Q: The target is a DUF5333 domain-containing protein from Rhodobacterales.

Target sequence: MFRLTQIALALSLTVTAGMAQALPPLGDNPRVRAEFLSAAVGDEIRKNCPTISARFFRVMARAKELEDYALSLGYTKDDITRMRKDPANKAELKRLRDTYLAQNGVTPGDAESYCRLGLAEIEKNSLTGWLLRAN

Starting minibinder: MEKEIIVSILLAILKEMAKNLQNDPDVDFGDYFDIIDIYEKIKKILKEYLSEEEIEEILEALE

The predicted pose of the binder on its target:
Amino acid sequence: MFRLTQIALALSLTVTAGMAQALPPLGDNPRVRAEFLSAAVGDEIRKNCPTISARFFRVMARAKELEDYALSLGYTKDDITRMRKDPANKAELKRLRDTYLAQNGVTPGDAESYCRLGLAEIEKNSLTGWLLRAN
Amino acid sequence: MEKEIIVSILLAILKEMAKNLQNDPDVDFGDYFDIIDIYEKIKKILKEYLSEEEIEEILEALE
């Protein structure tokens, strides 16, 4: 009786502790990936299209909402900072951004191609488009 | 009164933050995470005097 009960408690505690410590990498979270990709695309558009600008307040609101989302899942602010600044994550984000831009008709060095995508994103009110304003 | 001065100063700070971040080619949207805490504290004080919608309208007019 006592030994079987002690083994069951030990196994229960082990499983609970393991699950509590095993958060997946934040950079693999689908919402986090989609939000960072949308922001990276918008960032590249406003930097390369002179008639499109960032909506500062909306960028701040989106960053706060994403921070709150990560915190609600049990991540820390330090987890967010490490994810953002990790060279591997930055390289992957750049690759995904450049793939999205190319798939949507953007040619590096061609400002009109960036403006065309930016206007399309704004018009459909995508995650990216919501962060931008056409002048 | 003191609260009108405080609101005026905080709005001026937000205006300068928006202007500088919007015009700096070395700033990415990811860098906005570094200023969330300060921005939210300023907004919390402003919300004692202005609605969220009023704050958003003022900030968007500065962009």
């Amino acid at each position: 009786m006592f030994r079987l009960t002690q083994i069951a408690l030990a196994l229960s505690l082990t499983v609970t502790a393991g699950m509590a410590q095993a958060l997946p990498p934040l950079g693999d979270n689908p919402r986090v990936r989609a939000e960072f990709l949308s922001a990276a695309v918008g960032d590249e558009i406003r930097k390369n299209c002179p008639t499109i600008s960032a909506r500062f307040f909306r960028v701040m609101a989106r960053a706060k909402e994403l921070e709150d989302y990560a915190l609600s899942l049990g991540y820390t602010k330090d987890d967010i900072t490490r994810m953002r600044k990790d060279p591997a994550n930055k390289a992957e984000l750049k690759r995904l951004r450049d793939t999205y831009l190319a798939q949507n008709g953007v040619t590096p060095g061609d400002a009109e191609s960036y403006c065309r995508l930016g206007l399309a994103e704004i018009e459909k009110n995508s995650l990216t488009g919501w962060l931008l304003r056409a002048n | 009164m003191e609260k009108e001065i405080i609101v005026s100063i905080l709005l001026a700070i937000l205006k300068e933050m928006a202007k500088n971040l919007q015009n700096d080619p070395d700033v990415d949207f990811g860098d906005y995470f570094d200023i969330i805490d300060i921005y939210e504290k300023i907004k919390k004080i402003l919300k004692e005097y202005l609605s969220e919608e009023e704050i958003e309208e003022i900030l968007e007019a500065l962009e």

A: Every structure and outcome here comes from computer prediction, with nothing measured at the bench.

Q: What does the binder replacement D28I do?

A: It is predicted to diminish binding. In a binder loop, D28 forms a salt bridge with the target's K47, despite lying near the like-charged D43. Isoleucine instead rests against target A39, A40 and D43, and the binder's neighbouring V27 loses its backbone hydrogen bond to target R46. A branched, oily side chain may sit awkwardly in this polar turn.

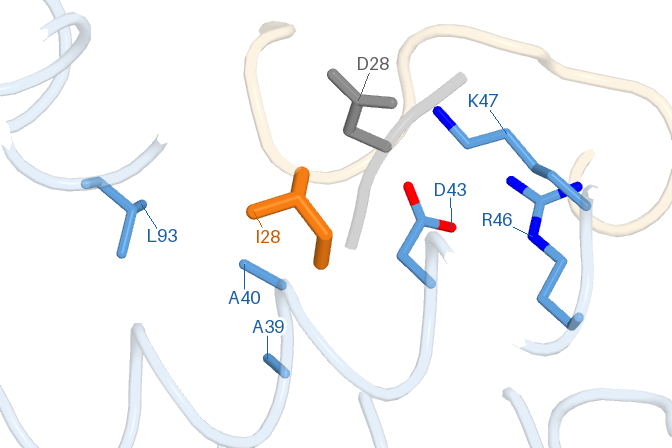
D28I is shown near target A39, D43 and K47, with the old side chain gray, the new one orange and target residues blue. Throughout, dashed lines are the polar contacts of just the one model drawn; only those that persist from model to model count as bonds in the text.

Q: What about F29L/Y32F, in the binder's second helix?

A: Predicted affinity decreases sharply. F29 fills a broad site that includes target A39, G42, D43, R46, V59 and L131, whereas leucine reaches only A39 and V59. Position 32 still meets target F56, V59 and M60. The underfilled site is a plausible cause, but this pair cannot separate the two replacements.

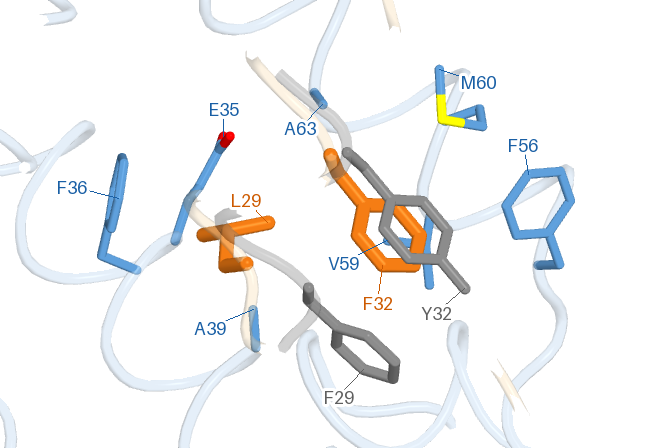
F29L/Y32F is shown with target A39, F56, V59 and M60.

Q: And E52I, in the third helix?

A: It scores about level with the starting design, which stays. Neither side chain makes lasting contact with the target, so the chemistry here probably matters little to the interface.

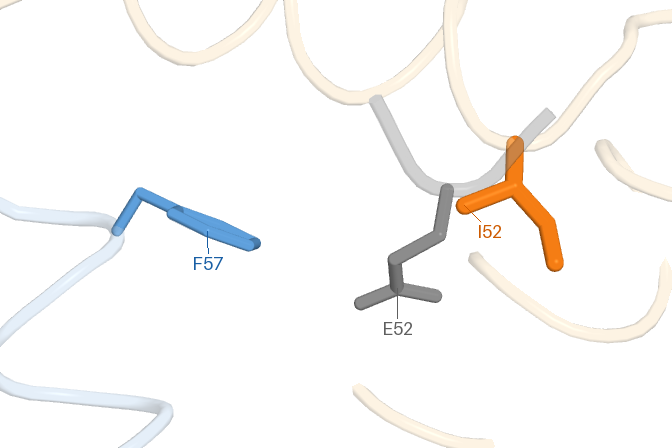
E52I is shown with target F57.

Q: How does F29Y/Y39N fare?

A: It is expected to hurt badly. Tyrosine 29 keeps the backbone hydrogen bond to target D43, but its side chain touches only A39 and V59. Binder Y39 lies across target F56, F57 and M60, while asparagine retains just M60. Both hydrophobic patches lose cover, and either could be responsible.

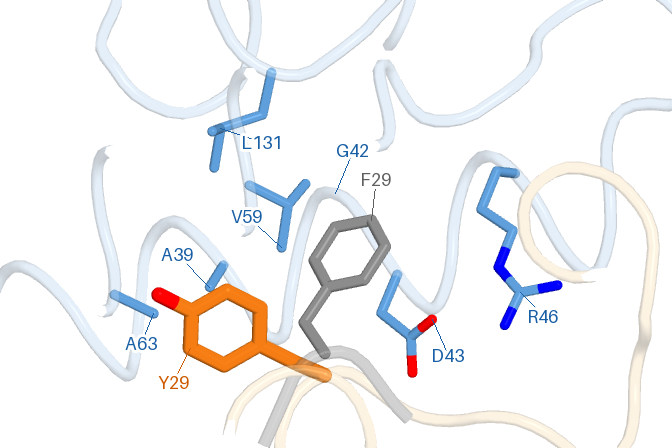
F29Y is shown with target A39, D43, R46 and V59.

Q: What happens with F29K?

A: This candidate scores far below the start. Lysine only grazes target A39, A40 and D43, and the binder's D28 loses its salt bridge to K47. A flexible, charged chain seems a poor substitute for a ring that fills a largely nonpolar site.

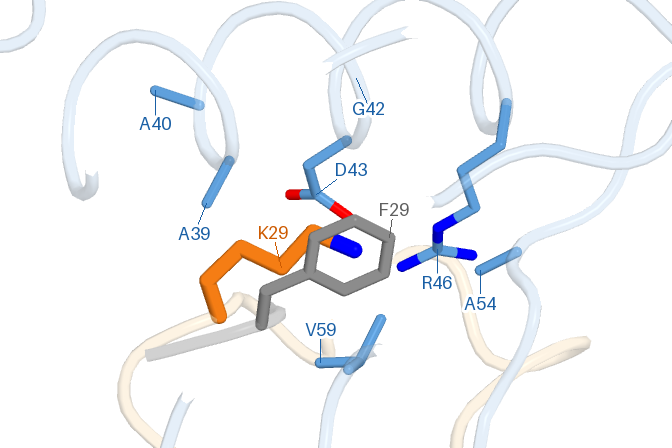
F29K is shown with target A39, A40, D43 and V59.

Q: Does E40Q, further along the second helix, matter?

A: Predicted affinity is essentially unchanged, and the replacement is not kept. Glutamate and glutamine both lean against target K64, suggesting that this contact does not need a negative charge.

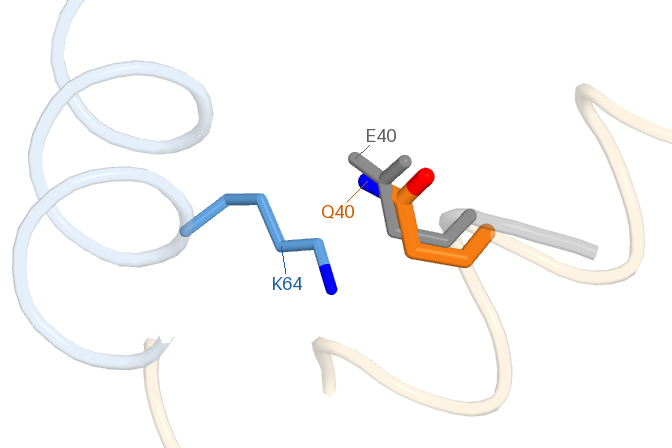
E40Q is shown with target K64.

Q: What about Y39F?

A: It is expected to make little difference, so tyrosine stays. Phenylalanine covers the same target residues, F56, F57 and M60. The ring apparently does the work without the hydroxyl.

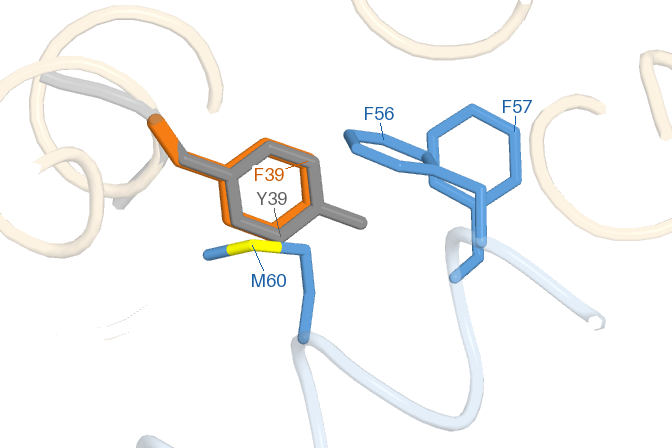
Y39F is shown with target F56, F57 and M60.

Q: What does G30E do, near the start of the second helix?

A: It is predicted to boost binding and becomes the best design so far. The backbone hydrogen bond to target R84 persists, and the binder's E63 gains a salt bridge to target R55. Local contacts do not explain the gain, though replacing flexible glycine may steady the helix that carries F29.

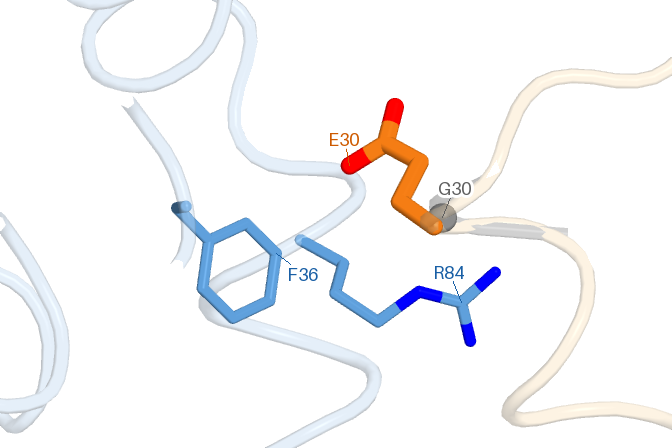
G30E is shown with target F36 and R84.

Q: With that carried forward, how does I35T/L59F do?

A: It scores below the best design so far. I35, in the second helix, nestles against target F56 and M60, but the smaller, more polar threonine only brushes M60. Position 59, in the third helix, touches target F57 either way. Lost hydrophobic contact at 35 is a reasonable suspect, although the larger ring at 59 may contribute.

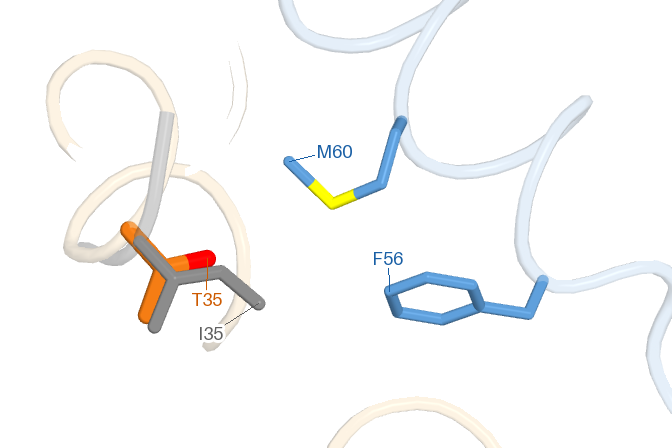
I35T is shown with target F56 and M60.

Q: And F29K on the design containing E30?

A: Predicted affinity again decreases steeply. Lysine leaves the phenylalanine's site and makes only glancing contact with target K90. Binder E30 and D31 also lose their bonds to target R84, which suggests that F29 holds this whole stretch in place.

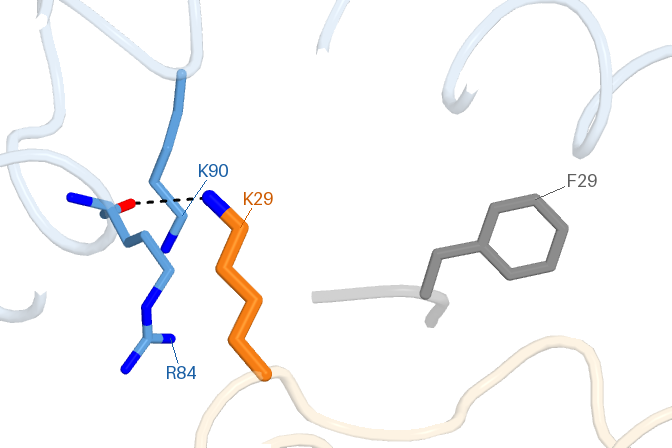
F29K is shown near target R84 and K90, with the old binder laid onto the new pose.

Q: What comes of Y32I/E63W?

A: The pair is predicted to diminish binding greatly. Isoleucine 32 keeps target V59 and M60 but no longer reaches F56. At the binder's C-terminus, tryptophan lies against target A54, R55 and R133, giving up glutamate's salt bridge to R55 and its contact with F57. Either the missing ring or the missing acid could account for the drop.

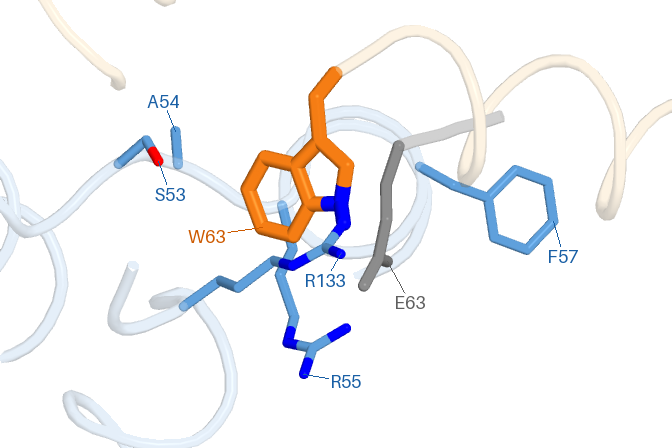
E63W is shown with target A54, R55, F57 and R133.

Q: How about Y32F alone?

A: It is expected to hurt. The ring still meets target F56, V59 and M60, so its own contacts do not reveal why. Binder L14 and A18 lose touch with target F57, hinting at a shift of the first helix. This replacement may therefore explain part of the earlier F29L/Y32F result.

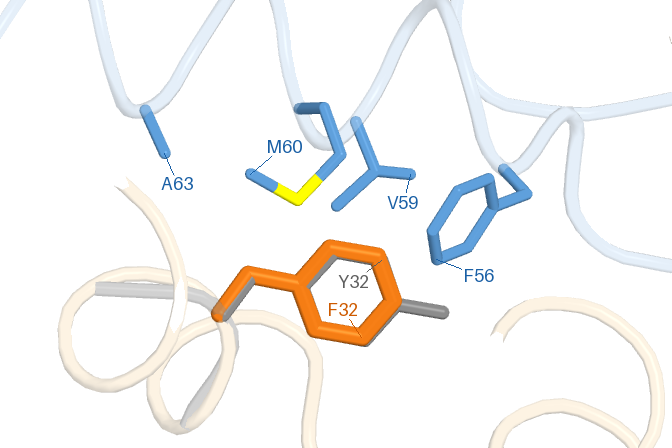
Y32F is shown with target F56, V59 and M60.

Q: What does E63D do?

A: Predicted affinity increases, making this the best design so far. Aspartate stays against target R55 and F57 but trades the R55 salt bridge for hydrogen bonds to the backbone of F56, F57 and R58. Its own backbone bonds to target R133. The shorter acid seems well placed to cap the target helix starting at F56, where exposed backbone NH groups welcome a negative charge.

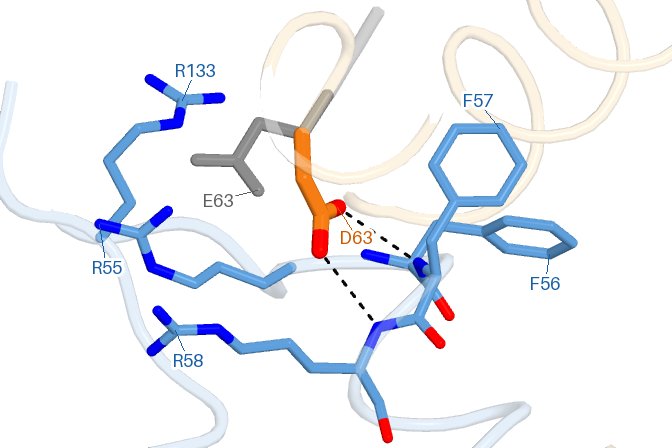
E63D is shown with target R55, F56, F57, R58 and R133.

Q: With D63 retained, what about I36L in the second helix?

A: It scores much the same and is set aside. Leucine keeps isoleucine's contacts with target A63, K64 and E67 and adds M60, while binder F33 loses E67. Either aliphatic shape appears to fit.

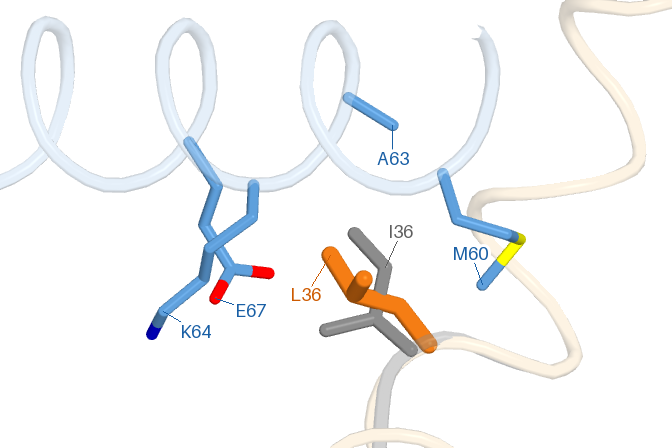
I36L is shown with target M60, A63, K64 and E67.

Q: And F33Q, one turn earlier?

A: A large loss of affinity is predicted. F33 sits among target F36, A63, L66, E67, I80 and R84, and glutamine keeps only R84. A polar amide probably cannot replace the ring in this mostly hydrophobic pocket.

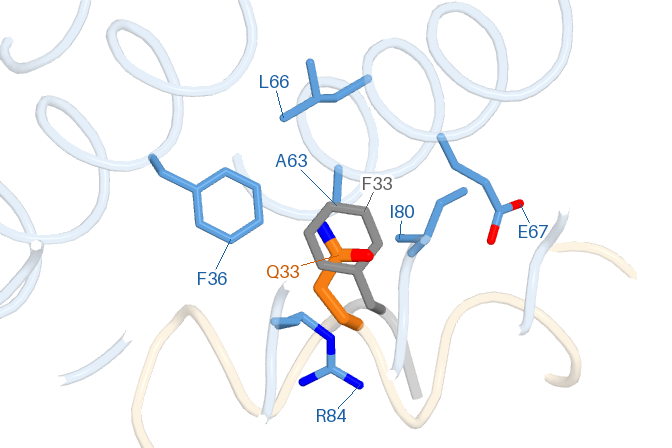
F33Q is shown with target F36, A63, L66, I80 and R84.

Q: What is the effect of E30Q?

A: Predicted binding hardly moves, so E30 remains. Glutamine loses the salt bridge that glutamate now makes with target K90, but touches F36 and keeps the backbone bond to R84. This fits the idea that leaving glycine behind matters more than adding charge.

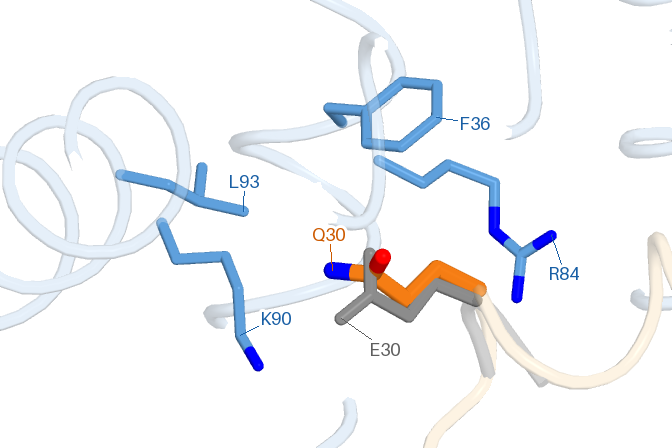
E30Q is shown with target F36, R84 and K90.

Q: Back in the loop, how does D28G fare?

A: It scores on a par with the best design so far and is not adopted. Glycine only skims target D43, R46 and K47, losing both the attraction to K47 and the repulsion from D43. These may roughly cancel, so D28I's predicted penalty more likely comes from isoleucine itself.

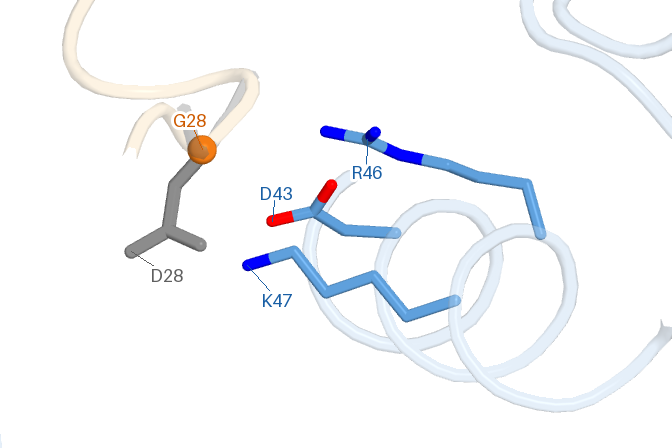
D28G is shown with target D43, R46 and K47.

Q: What about A18K/L21F, in the first helix?

A: This candidate is expected to help and takes over as the best design so far. Lysine 18 keeps alanine's contacts with target F56 and F57, despite approaching the positive R133, and phenylalanine 21 meets F56 as leucine does. Binder F29 also shifts toward target F36 and R62, away from G42 and D43. Larger side chains may enclose the target's rings more snugly, but neither replacement can be credited alone.

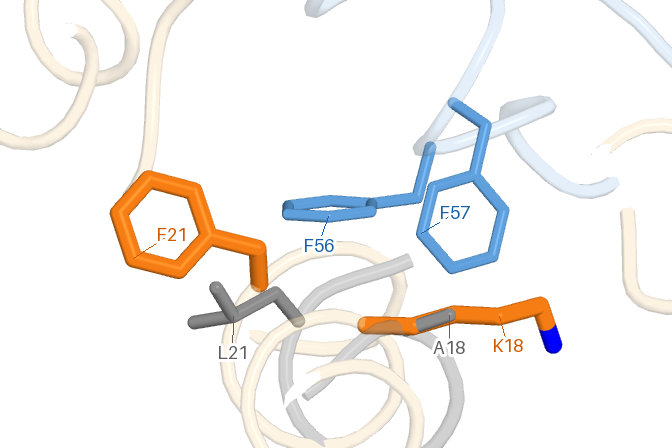
A18K/L21F is shown with target F56 and F57.

Q: And D28K/D37Y on that design?

A: No clear change in affinity is predicted, and the pair is left out. Lysine 28 loses the salt bridge to target K47 and only grazes D43. In the second helix, D37 pairs with target K77 but sits near the like-charged E67, whereas tyrosine has no steady partner. Each acid's mix of attraction and repulsion may make it dispensable.

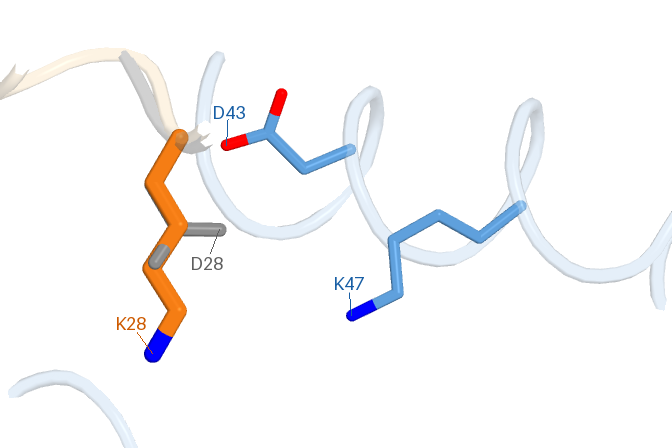
D28K is shown with target D43 and K47.

Q: Which design is best overall?

A: The one carrying A18K/L21F/G30E/E63D, whose predicted binding is far above the start's, with a confidently modelled interface.

Final sequence: MEKEIIVSILLAILKEMKKNFQNDPDVDFEDYFDIIDIYEKIKKILKEYLSEEEIEEILEALD

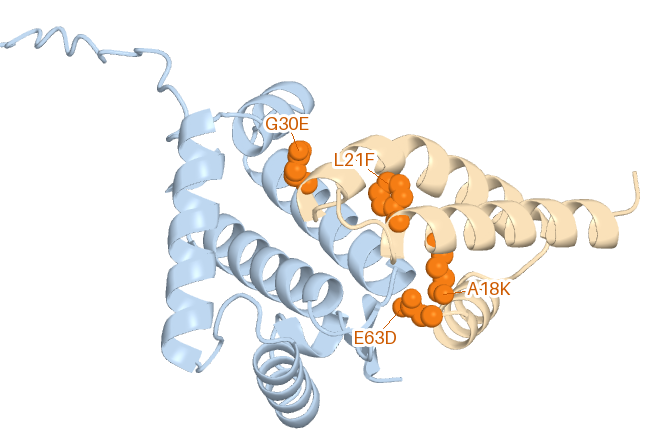
The final complex is shown with the target pale blue, the binder pale orange and the side chains that differ from the start as orange spheres.

Q: What does this target want from a binder?

A: The predictions favor phenylalanine at binder positions 29 and 33, filling the hydrophobic surface around target F36, A39, V59, L66 and I80. They favor covering target F56, F57 and M60 with tyrosine at 32, probably helped by isoleucine at 35 and an aromatic ring at 39, and with K18 and F21 as a pair. Position 63 does best with a short acid that reaches the target's backbone, and position 30 with glutamate or glutamine over glycine.

Positions 36, 40 and 52 tolerate the replacements tried, and the salt bridges from 28 and 37 appear optional. The predictions argue against lysine at 29, glutamine at 33, isoleucine at 28 and removing the hydroxyl from Y32.